Engineer: Which surface of Staphylococcus competence protein ComK does this minibinder cover?

Analyst: Its two helices lie across a ComK helix, the neighboring strands and loops, and the segment near the target's N-terminus. The patch mixes hydrophobic side chains with polar and charged groups. Every structure and verdict here comes from computation, with no laboratory measurement behind it.

Engineer: The target sequence is: MKCISTHSLLYIQTAFSTNVETYIQYEHYAIHLPCTPEKTLHYLLELHQKSYHNQCMLSKNILNIKKFIPIYINEETILFPVTQKRAPIKYFINARNIIGIHSSIHTTMIVFEDGTTIELNIPYTLVTKKWQESLTVGHIIEKTTFY

The 68-residue starting binder is: SDADKEEKRMFFTGFLTATKKDLRIARRRLRRARASGLASPAYIRRLERRIVELKESIAFLKRKIAGI

The predicted pose of the binder on its target:
């Protein structure tokens, strides 16, 4: 069951401003939060009566993977990481809003439904693989879960 | 702890703010769609449903914040 609307949520990333640790990009606006991106993800899951541990294990079991685990929140929102745990800037991308992914020489550009873009210093093949894995997780959960 | 509760309250308040912005945008779009006379009935119904969902989310978030 969807507890809050996350339809317009595009991505979550690390922010480096005074008293701000997380930047959340929505369609047409953004917000800044004093919590880390990881805590932001955990509180978002709590609002949906879920936990990071459970959702992480669910995706690991579905995909048989160990790293860069997509996290299912609800039908509108599946957040996948594209950076290592220790990276100085972290990104969690909502797979449900992506309409295109384009490669440059060393970067990847993601295009969202509303025309917003983000350019990442992350390999194209990693981003596309995680996008496909996220959609697979969503499909399986929604077809097999009686919630 | 009191610090953990305050952090959670700040976080949920941030989501409440975002949801209120979404509602304002959806209401503006619905007003424009109705005034134009060119919007499809399906588009108008989608905006109406989204507004209902956003109002429900706001009520839910207010309850969660009050319970901290």
């Amino acid at each position: 069951m969807k507890c809050i609307s996350t339809h317009s949520l595009l991505y979550i990333q690390t922010a480096f401003s005074t008293n701000v640790e997380t930047y959340i990009q929505y369609e047409h606006y953004a917000i800044h939060l004093p919590c880390t991106p990881e805590k932001t993800l955990h509180y978002l899951l709590e609002l949906h009566q879920k936990s990071y541990h459970n959702q992480c294990m669910l995706s690991k079991n579905i995909l048989n993977i160990k790293k860069f685990i997509p996290i299912y929140i609800n039908e509108e929102t599946i957040l996948f990481p594209v950076t290592q745990k220790r990276a100085p800037i972290k990104y969690f991308i909502n797979a449900r809003n992506i309409i295109g992914i384009h490669s440059s020489i060393h970067t990847t550009m993601i295009v969202f439904e509303d025309g917003t873009t983000i350019e990442l210093n992350i390999p194209y093949t990693l981003v596309t693989k995680k996008w496909q894995e996220s959609l697979t997780v969503g499909h399986i959960i929604e077809k097999t879960t009686f919630y | 702890s009191d610090a953990d509760k305050e952090e959670k309250r700040m976080f949920f308040t941030g989501f409440l703010t975002a949801t209120k912005k979404d509602l304002r945008i959806a209401r503006r779009r619905l007003r424009r769609a109705r005034a134009s006379g060119l919007a499809s009935p399906a588009y108008i119904r989608r905006l109406e449903r989204r507004i209902v969902e956003l109002k429900e989310s706001i009520a839910f978030l207010k309850r969660k914040i009050a319970g901290i």

The first candidate is p.Leu54His, in the binder's second helix, where leucine only grazes target Ser5. What happens?

Analyst: It is a better predicted binder than the start and becomes the running best, so His54 is carried forward. The histidine rests against target His7. A polar ring probably suits this polar stretch of loop, and it finds a partner that leucine lacks.

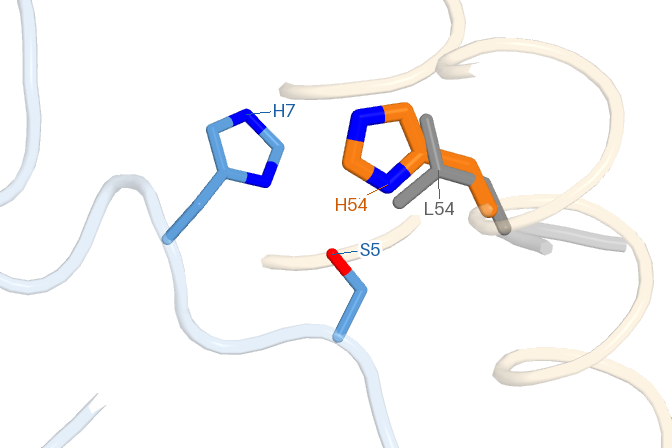
The p.Leu54His site, with the old side chain in gray, the new one in orange, and target Ser5 and His7 in blue. Each close-up shows one of several predicted models, with close polar atoms joined by dashes; the text goes by what most predictions agree on, which may be fewer bonds.

Engineer: Further along that helix, binder Leu61 sits against target Ile4 and Leu47. What about p.Leu61Tyr?

Analyst: The calculation strongly disfavors it, and leucine stays. The binder cannot be placed reliably, so there are no new contacts to interpret. One possibility is that tyrosine is too bulky or polar for the space beside those aliphatic residues.

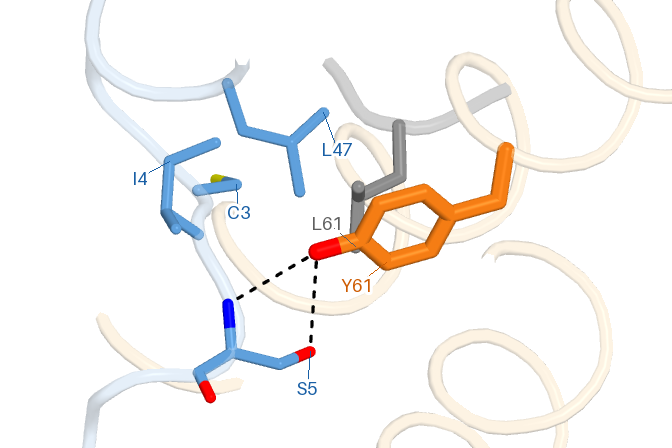
Binder p.Leu61Tyr beside target Ile4 and Leu47.

Engineer: In the first helix, binder Phe15 contacts target Ile24, Leu44 and Leu47. How does p.Phe15Tyr fare?

Analyst: It is predicted to bind far worse than the running best. Tyrosine keeps both leucine contacts, touches target Ile4, Tyr26 and Ile31, and hydrogen bonds to Tyr26. However, binder Ala18 and Asp22 lose their hydrogen bonds to target Tyr29, and binder Phe12 leaves target Tyr43. Accommodating a hydroxyl in this hydrophobic site seems to disturb the helix more than the new bond repays.

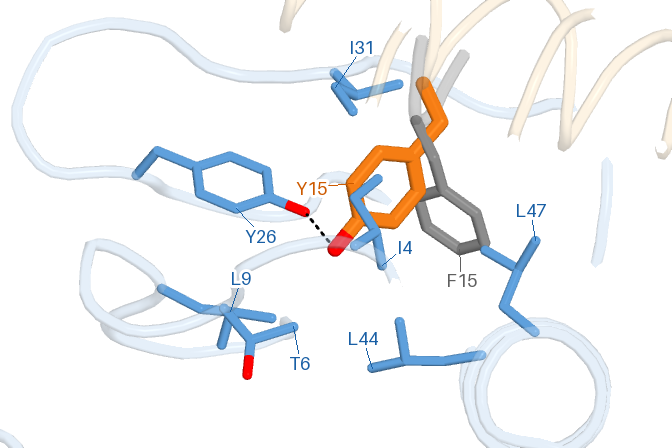
Binder p.Phe15Tyr among target Ile4, Tyr26, Ile31, Leu44 and Leu47.

Engineer: A turn later, binder Thr19 just brushes target Tyr29. What does p.Thr19Gln do?

Analyst: This candidate is predicted to bind better, and Gln19 joins His54 in the running best. Glutamine hydrogen bonds to the backbone of target Ser5, although binder Ala18 loses contact with target Ile31. The longer side chain likely brings its amide to a partner beyond threonine's reach.

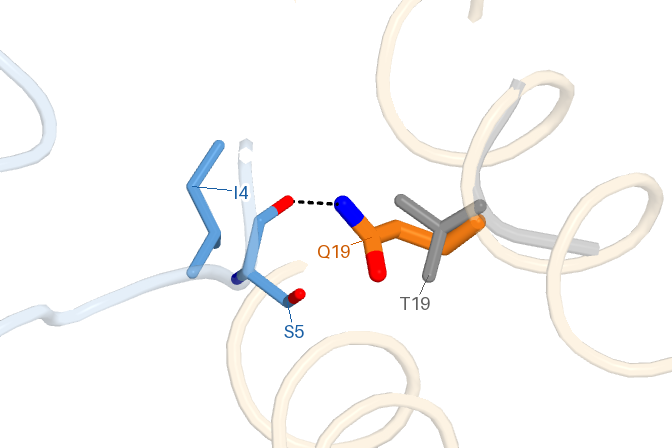
Binder p.Thr19Gln with target Ile4 and Ser5.

Engineer: With binder Gln19 bonded to that backbone, what follows from p.Gln19Arg?

Analyst: A much poorer predicted binder, so glutamine remains. Arginine also bonds to the Ser5 backbone, and binder Arg50 gains a salt bridge to target Glu76, but binder His54 loses the hydrogen bond it makes to target His7 in the running best. Extra bulk and charge may unsettle the fit around this loop, even with the local bond preserved.

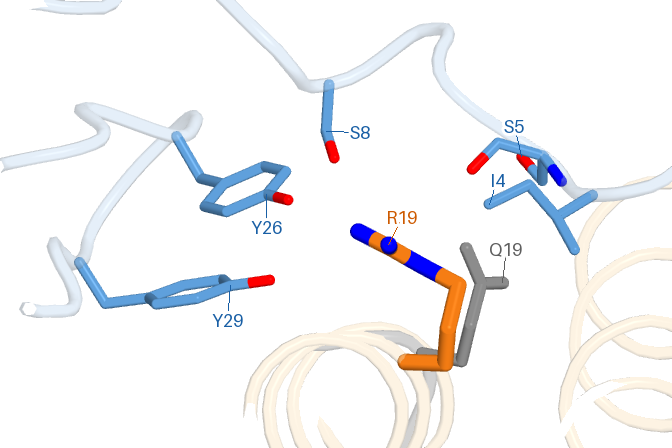
Binder p.Gln19Arg near target Ser5, Ser8, Tyr26 and Tyr29.

Engineer: Binder Lys21, also in the first helix, lies against target Tyr29. How does p.Lys21Ile compare?

Analyst: Predicted binding is about the same, and lysine is kept. Isoleucine touches the same ring, suggesting that the contact relies on hydrocarbon, which either residue supplies, more than on charge.

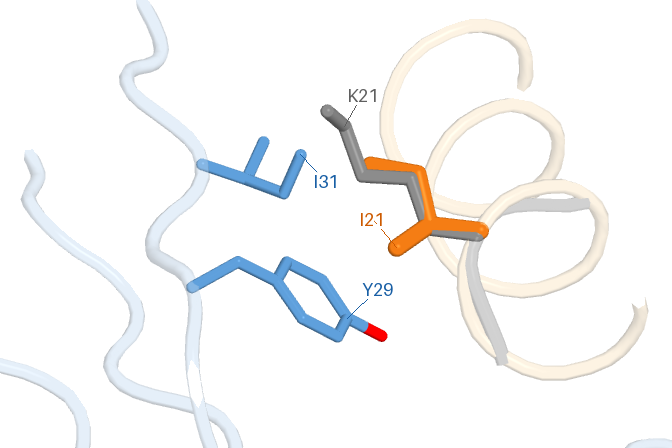
Binder p.Lys21Ile beside target Tyr29 and Ile31.

Engineer: And p.Thr17Val, where the binder's first-helix threonine meets target Ile31?

Analyst: The calculation has no real preference, so threonine stays. Valine makes only glancing contact with Ile31. Since swapping a hydroxyl for a methyl and loosening the contact matter so little, this position probably contributes modestly.

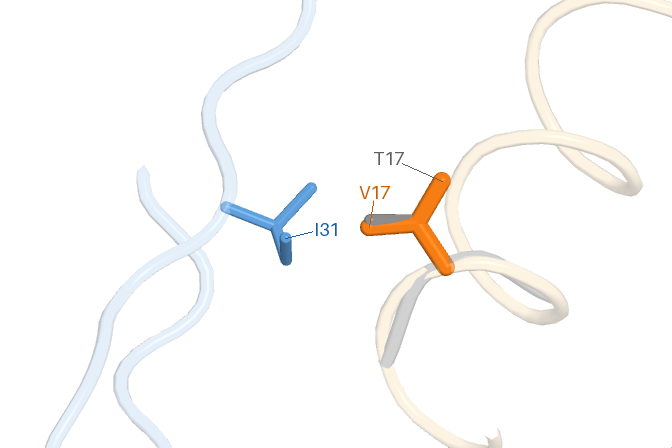
Binder p.Thr17Val next to target Ile31.

Engineer: Nearby, binder Gly14 scarcely reaches target Ile31 and Leu33. What comes of p.Gly14Phe?

Analyst: It comes out level with the running best and is not retained. The ring settles against target Ile31, Leu33 and Pro34, so there is evidently room for it. The contacts do not explain why this added hydrophobic packing brings no gain.

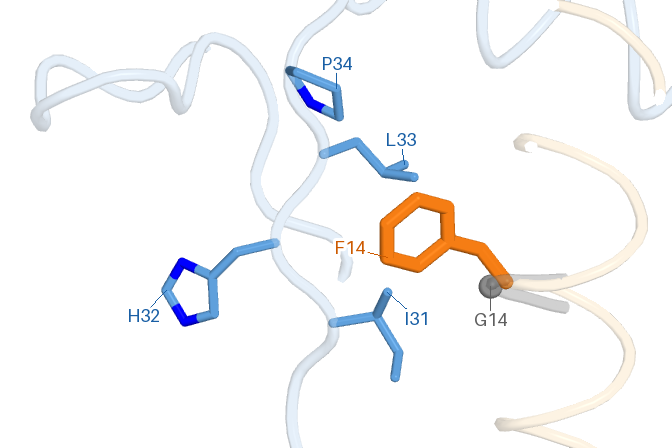
Binder p.Gly14Phe with target Ile31, Leu33 and Pro34.

Engineer: Back at binder Lys21 and its contact with target Tyr29, what about p.Lys21Leu?

Analyst: It is predicted to bind about as well, leaving the running best unchanged. Leucine also leans on Tyr29, so the branching of the side chain seems unimportant here.

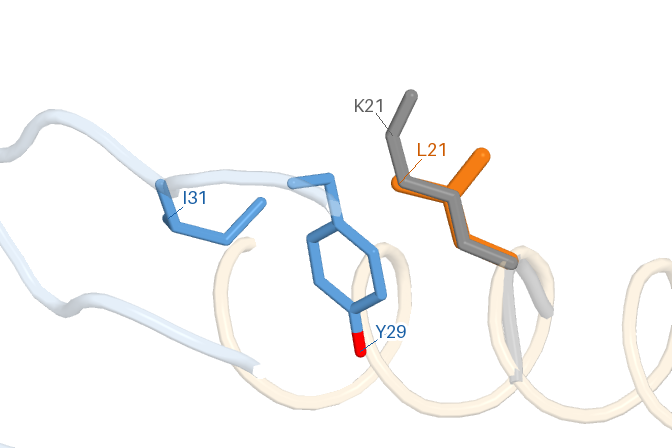
Binder p.Lys21Leu beside target Tyr29 and Ile31.

Engineer: Binder Phe12, in the first helix, touches Tyr43 and Leu47 on the target helix. How is p.Phe12Tyr judged?

Analyst: As essentially neutral, and phenylalanine is kept. Tyrosine holds the Leu47 contact but gives up Tyr43. This site apparently accommodates a hydroxyl much more easily than binder position 15, which shows how much a substitution depends on its surroundings.

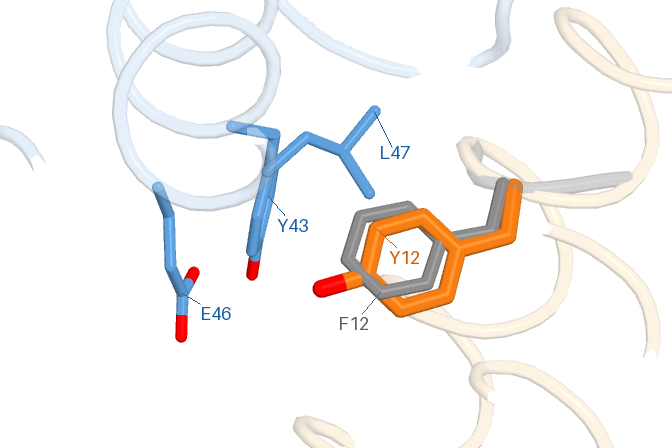
Binder p.Phe12Tyr with target Tyr43, Glu46 and Leu47.

Engineer: In the second helix, binder Ser57 contacts target Ile4 and hydrogen bonds to the backbone of target Ser5. What happens with p.Ser57Ile?

Analyst: That is a poorer predicted binder. Isoleucine touches both residues, but its side chain cannot form the hydrogen bond. Binder Phe60 also parts from target Ile4, and binder Lys64 from target Leu47. The missing hydroxyl and added bulk could both contribute.

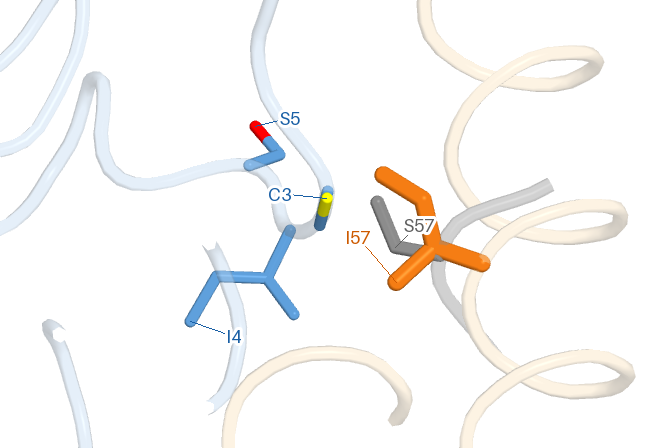
Binder p.Ser57Ile alongside target Cys3, Ile4 and Ser5.

Engineer: Starting again from that serine, with its Ile4 contact and Ser5 bond, what does p.Ser57Val give?

Analyst: Valine is disfavored too, so serine remains. It touches target Ile4 without the hydrogen bond. Binder Phe11 gains contact with target Leu47, but binder Phe12, Phe60 and Leu61 lose target Tyr43, Cys3 and Ile4, respectively. Together, these candidates suggest that a small hydrogen-bonding residue fits against this backbone better than a branched hydrophobic one.

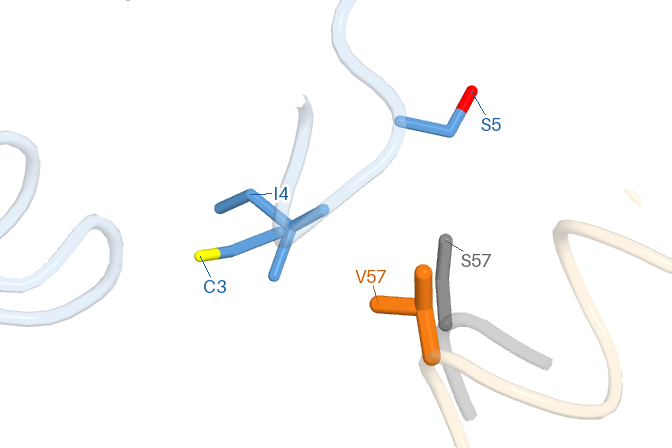
Binder p.Ser57Val alongside target Cys3, Ile4 and Ser5.

Engineer: Binder Phe11, in the first helix, nestles against target Leu33, Thr40 and Tyr43. What is the verdict on p.Phe11Tyr?

Analyst: Predicted binding hardly moves, and the substitution is not kept. Tyrosine retains those contacts, adds target Cys35 and Lys39, and hydrogen bonds to target Thr40 and the backbones of Cys35 and Thr36. Those bonds may merely repay the cost of taking polar groups out of water.

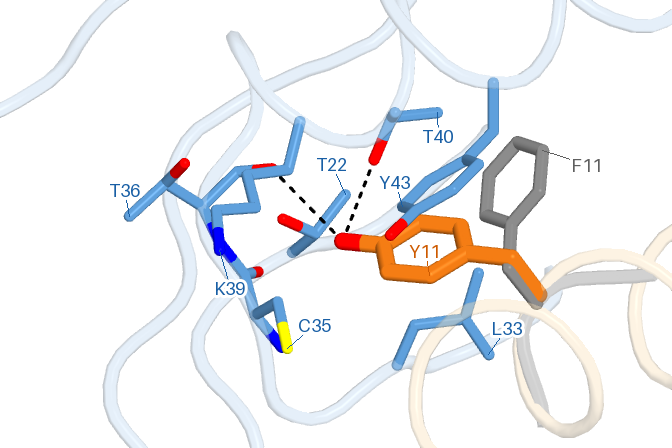
Binder p.Phe11Tyr among target Leu33, Cys35, Thr36, Lys39, Thr40 and Tyr43.

Engineer: And p.Phe11Val, replacing the same ring against target Leu33, Thr40 and Tyr43?

Analyst: The calculation favors it, so the running best now carries Val11 with Gln19 and His54. Valine touches target Pro34 and Tyr43, while binder Glu7 loses its packing against target Lys39. The contacts alone do not explain the gain, though a smaller side chain may let the helix seat more comfortably.

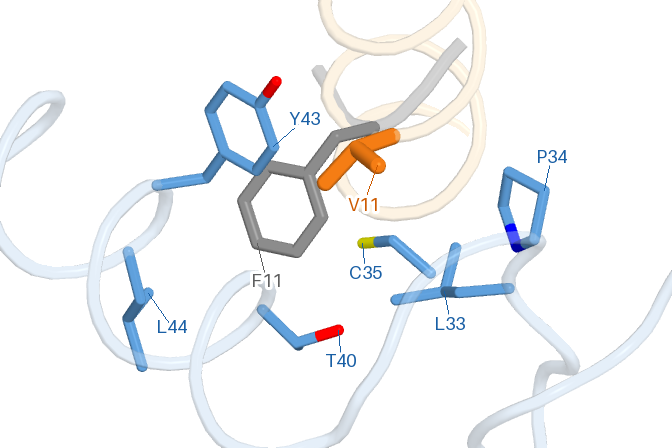
Binder p.Phe11Val with target Leu33, Pro34, Thr40 and Tyr43.

Engineer: In this background, binder Lys21 still meets target Tyr29. How does p.Lys21Tyr do?

Analyst: It is neither favored nor disfavored, and lysine stays. Tyrosine contacts Tyr29 as well. Charged, aliphatic and aromatic residues all seem adequate here, with no evident bonus for pairing rings.

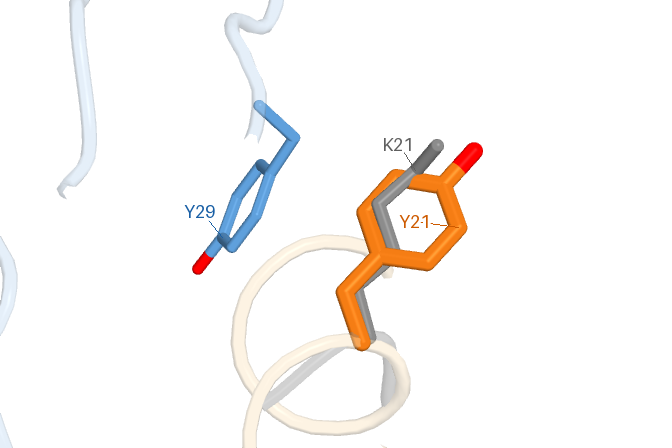
Binder p.Lys21Tyr next to target Tyr29.

Engineer: Binder Ala18, in the first helix, touches target Tyr26 and Tyr29 and makes a backbone hydrogen bond to the latter. What about p.Ala18Lys?

Analyst: It is a comparable predicted binder and is not adopted. Lysine contacts both tyrosines and target Ile31. Binder Phe15 gains target Ile4 and Ile31, and binder Glu56 reaches target Met1. Meanwhile, binder Asp22 loses its bond to target Ser8 and its packing against Tyr29, and binder Ile25 leaves target His28. The gains and losses plausibly cancel.

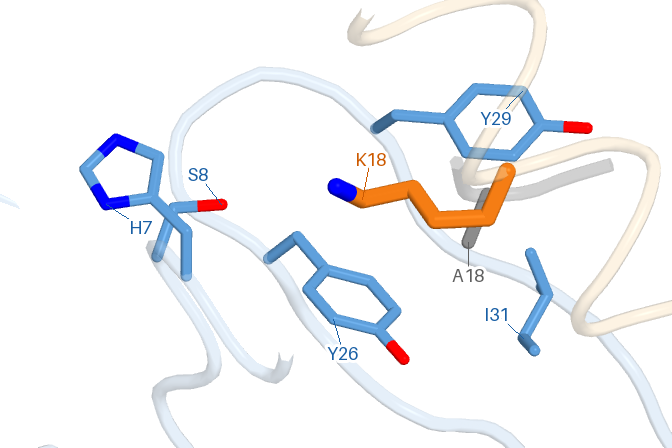
Binder p.Ala18Lys near target Ser8, Tyr26, Tyr29 and Ile31.

Engineer: Later in that helix, binder Arg29 hydrogen bonds to target His28. What does the charge reversal p.Arg29Glu do?

Analyst: It makes little difference to predicted binding, so arginine remains. Glutamate has no persistent contact with the target, which suggests the original bond is dispensable.

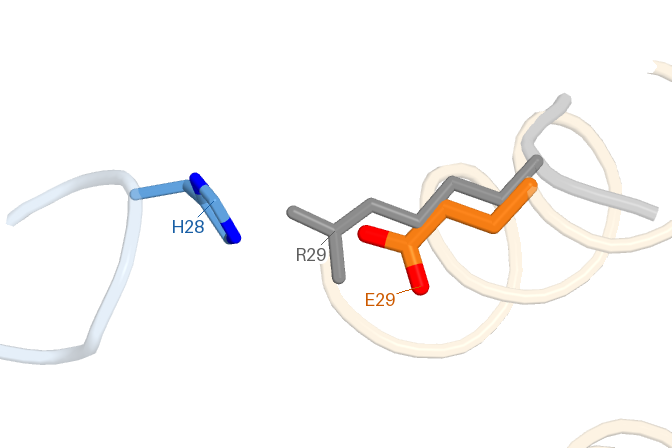
Binder p.Arg29Glu with target His28.

Engineer: In the second helix, binder His54 hydrogen bonds to target His7. How does p.His54Phe compare?

Analyst: The two are roughly tied, and histidine is kept. Phenylalanine lies against target Ser5 and His7. Binder Phe15 and Gln19 gain packing against target Ile4 and Ser5, respectively, and binder Arg50 bonds to His7, but binder Glu53 loses its salt bridge to target Lys2. A ring that reaches His7 may matter more than histidine's particular polarity.

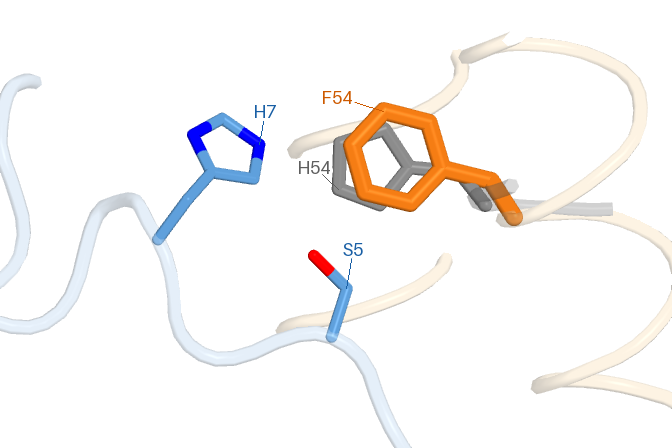
Binder p.His54Phe beside target Ser5 and His7.

Engineer: Which design is best overall?

Analyst: The one carrying p.Phe11Val/p.Thr19Gln/p.Leu54His. It is predicted to bind far better than the start, and its interface is modelled with confidence. Its sequence is: SDADKEEKRMVFTGFLTAQKKDLRIARRRLRRARASGLASPAYIRRLERRIVEHKESIAFLKRKIAGI

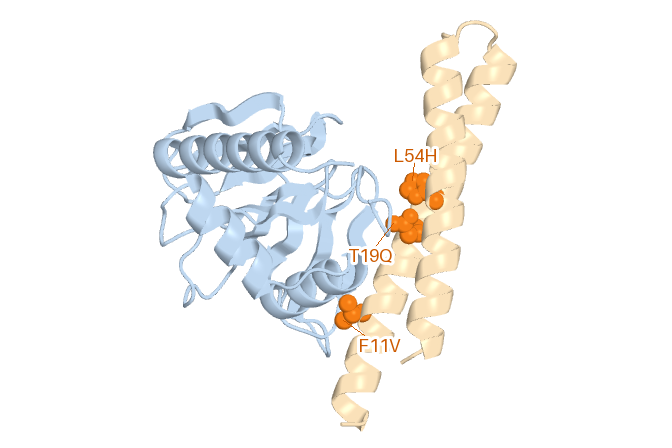
The whole final complex, with the target in pale blue, the binder in pale orange, and side chains that differ from the start as orange spheres.

Engineer: So what does this target want from a binder?

Analyst: The predictions favor a hydrophobic center, with binder Phe12, Phe15, Phe60 and Leu61 gathered around target Leu47 and the latter two also covering target Ile4. They prefer phenylalanine at 15 and leucine at 61, where tyrosine is heavily penalized. At binder position 11, compact valine does better than either aromatic residue.

Along the target's N-terminal loop, they favor neutral hydrogen-bonding side chains of suitable length, with binder Gln19 and Ser57 both engaging the Ser5 backbone, plus a ring at 54 against target His7. Arginine at 19 and branched hydrophobic residues at 57 are choices to avoid.

Around these, binder Glu7, Lys8 and Glu53 form modelled salt bridges with target Lys39, Glu46 and Lys2, and binder Asp22 bonds to target Ser8 and Tyr29, though no candidate tests those positions directly. Binder positions 12, 14, 17, 18, 21 and 29 tolerate the substitutions tried without benefit. On this surface, the predictions appear to reward a suitable size and polarity at each site more than extra contacts.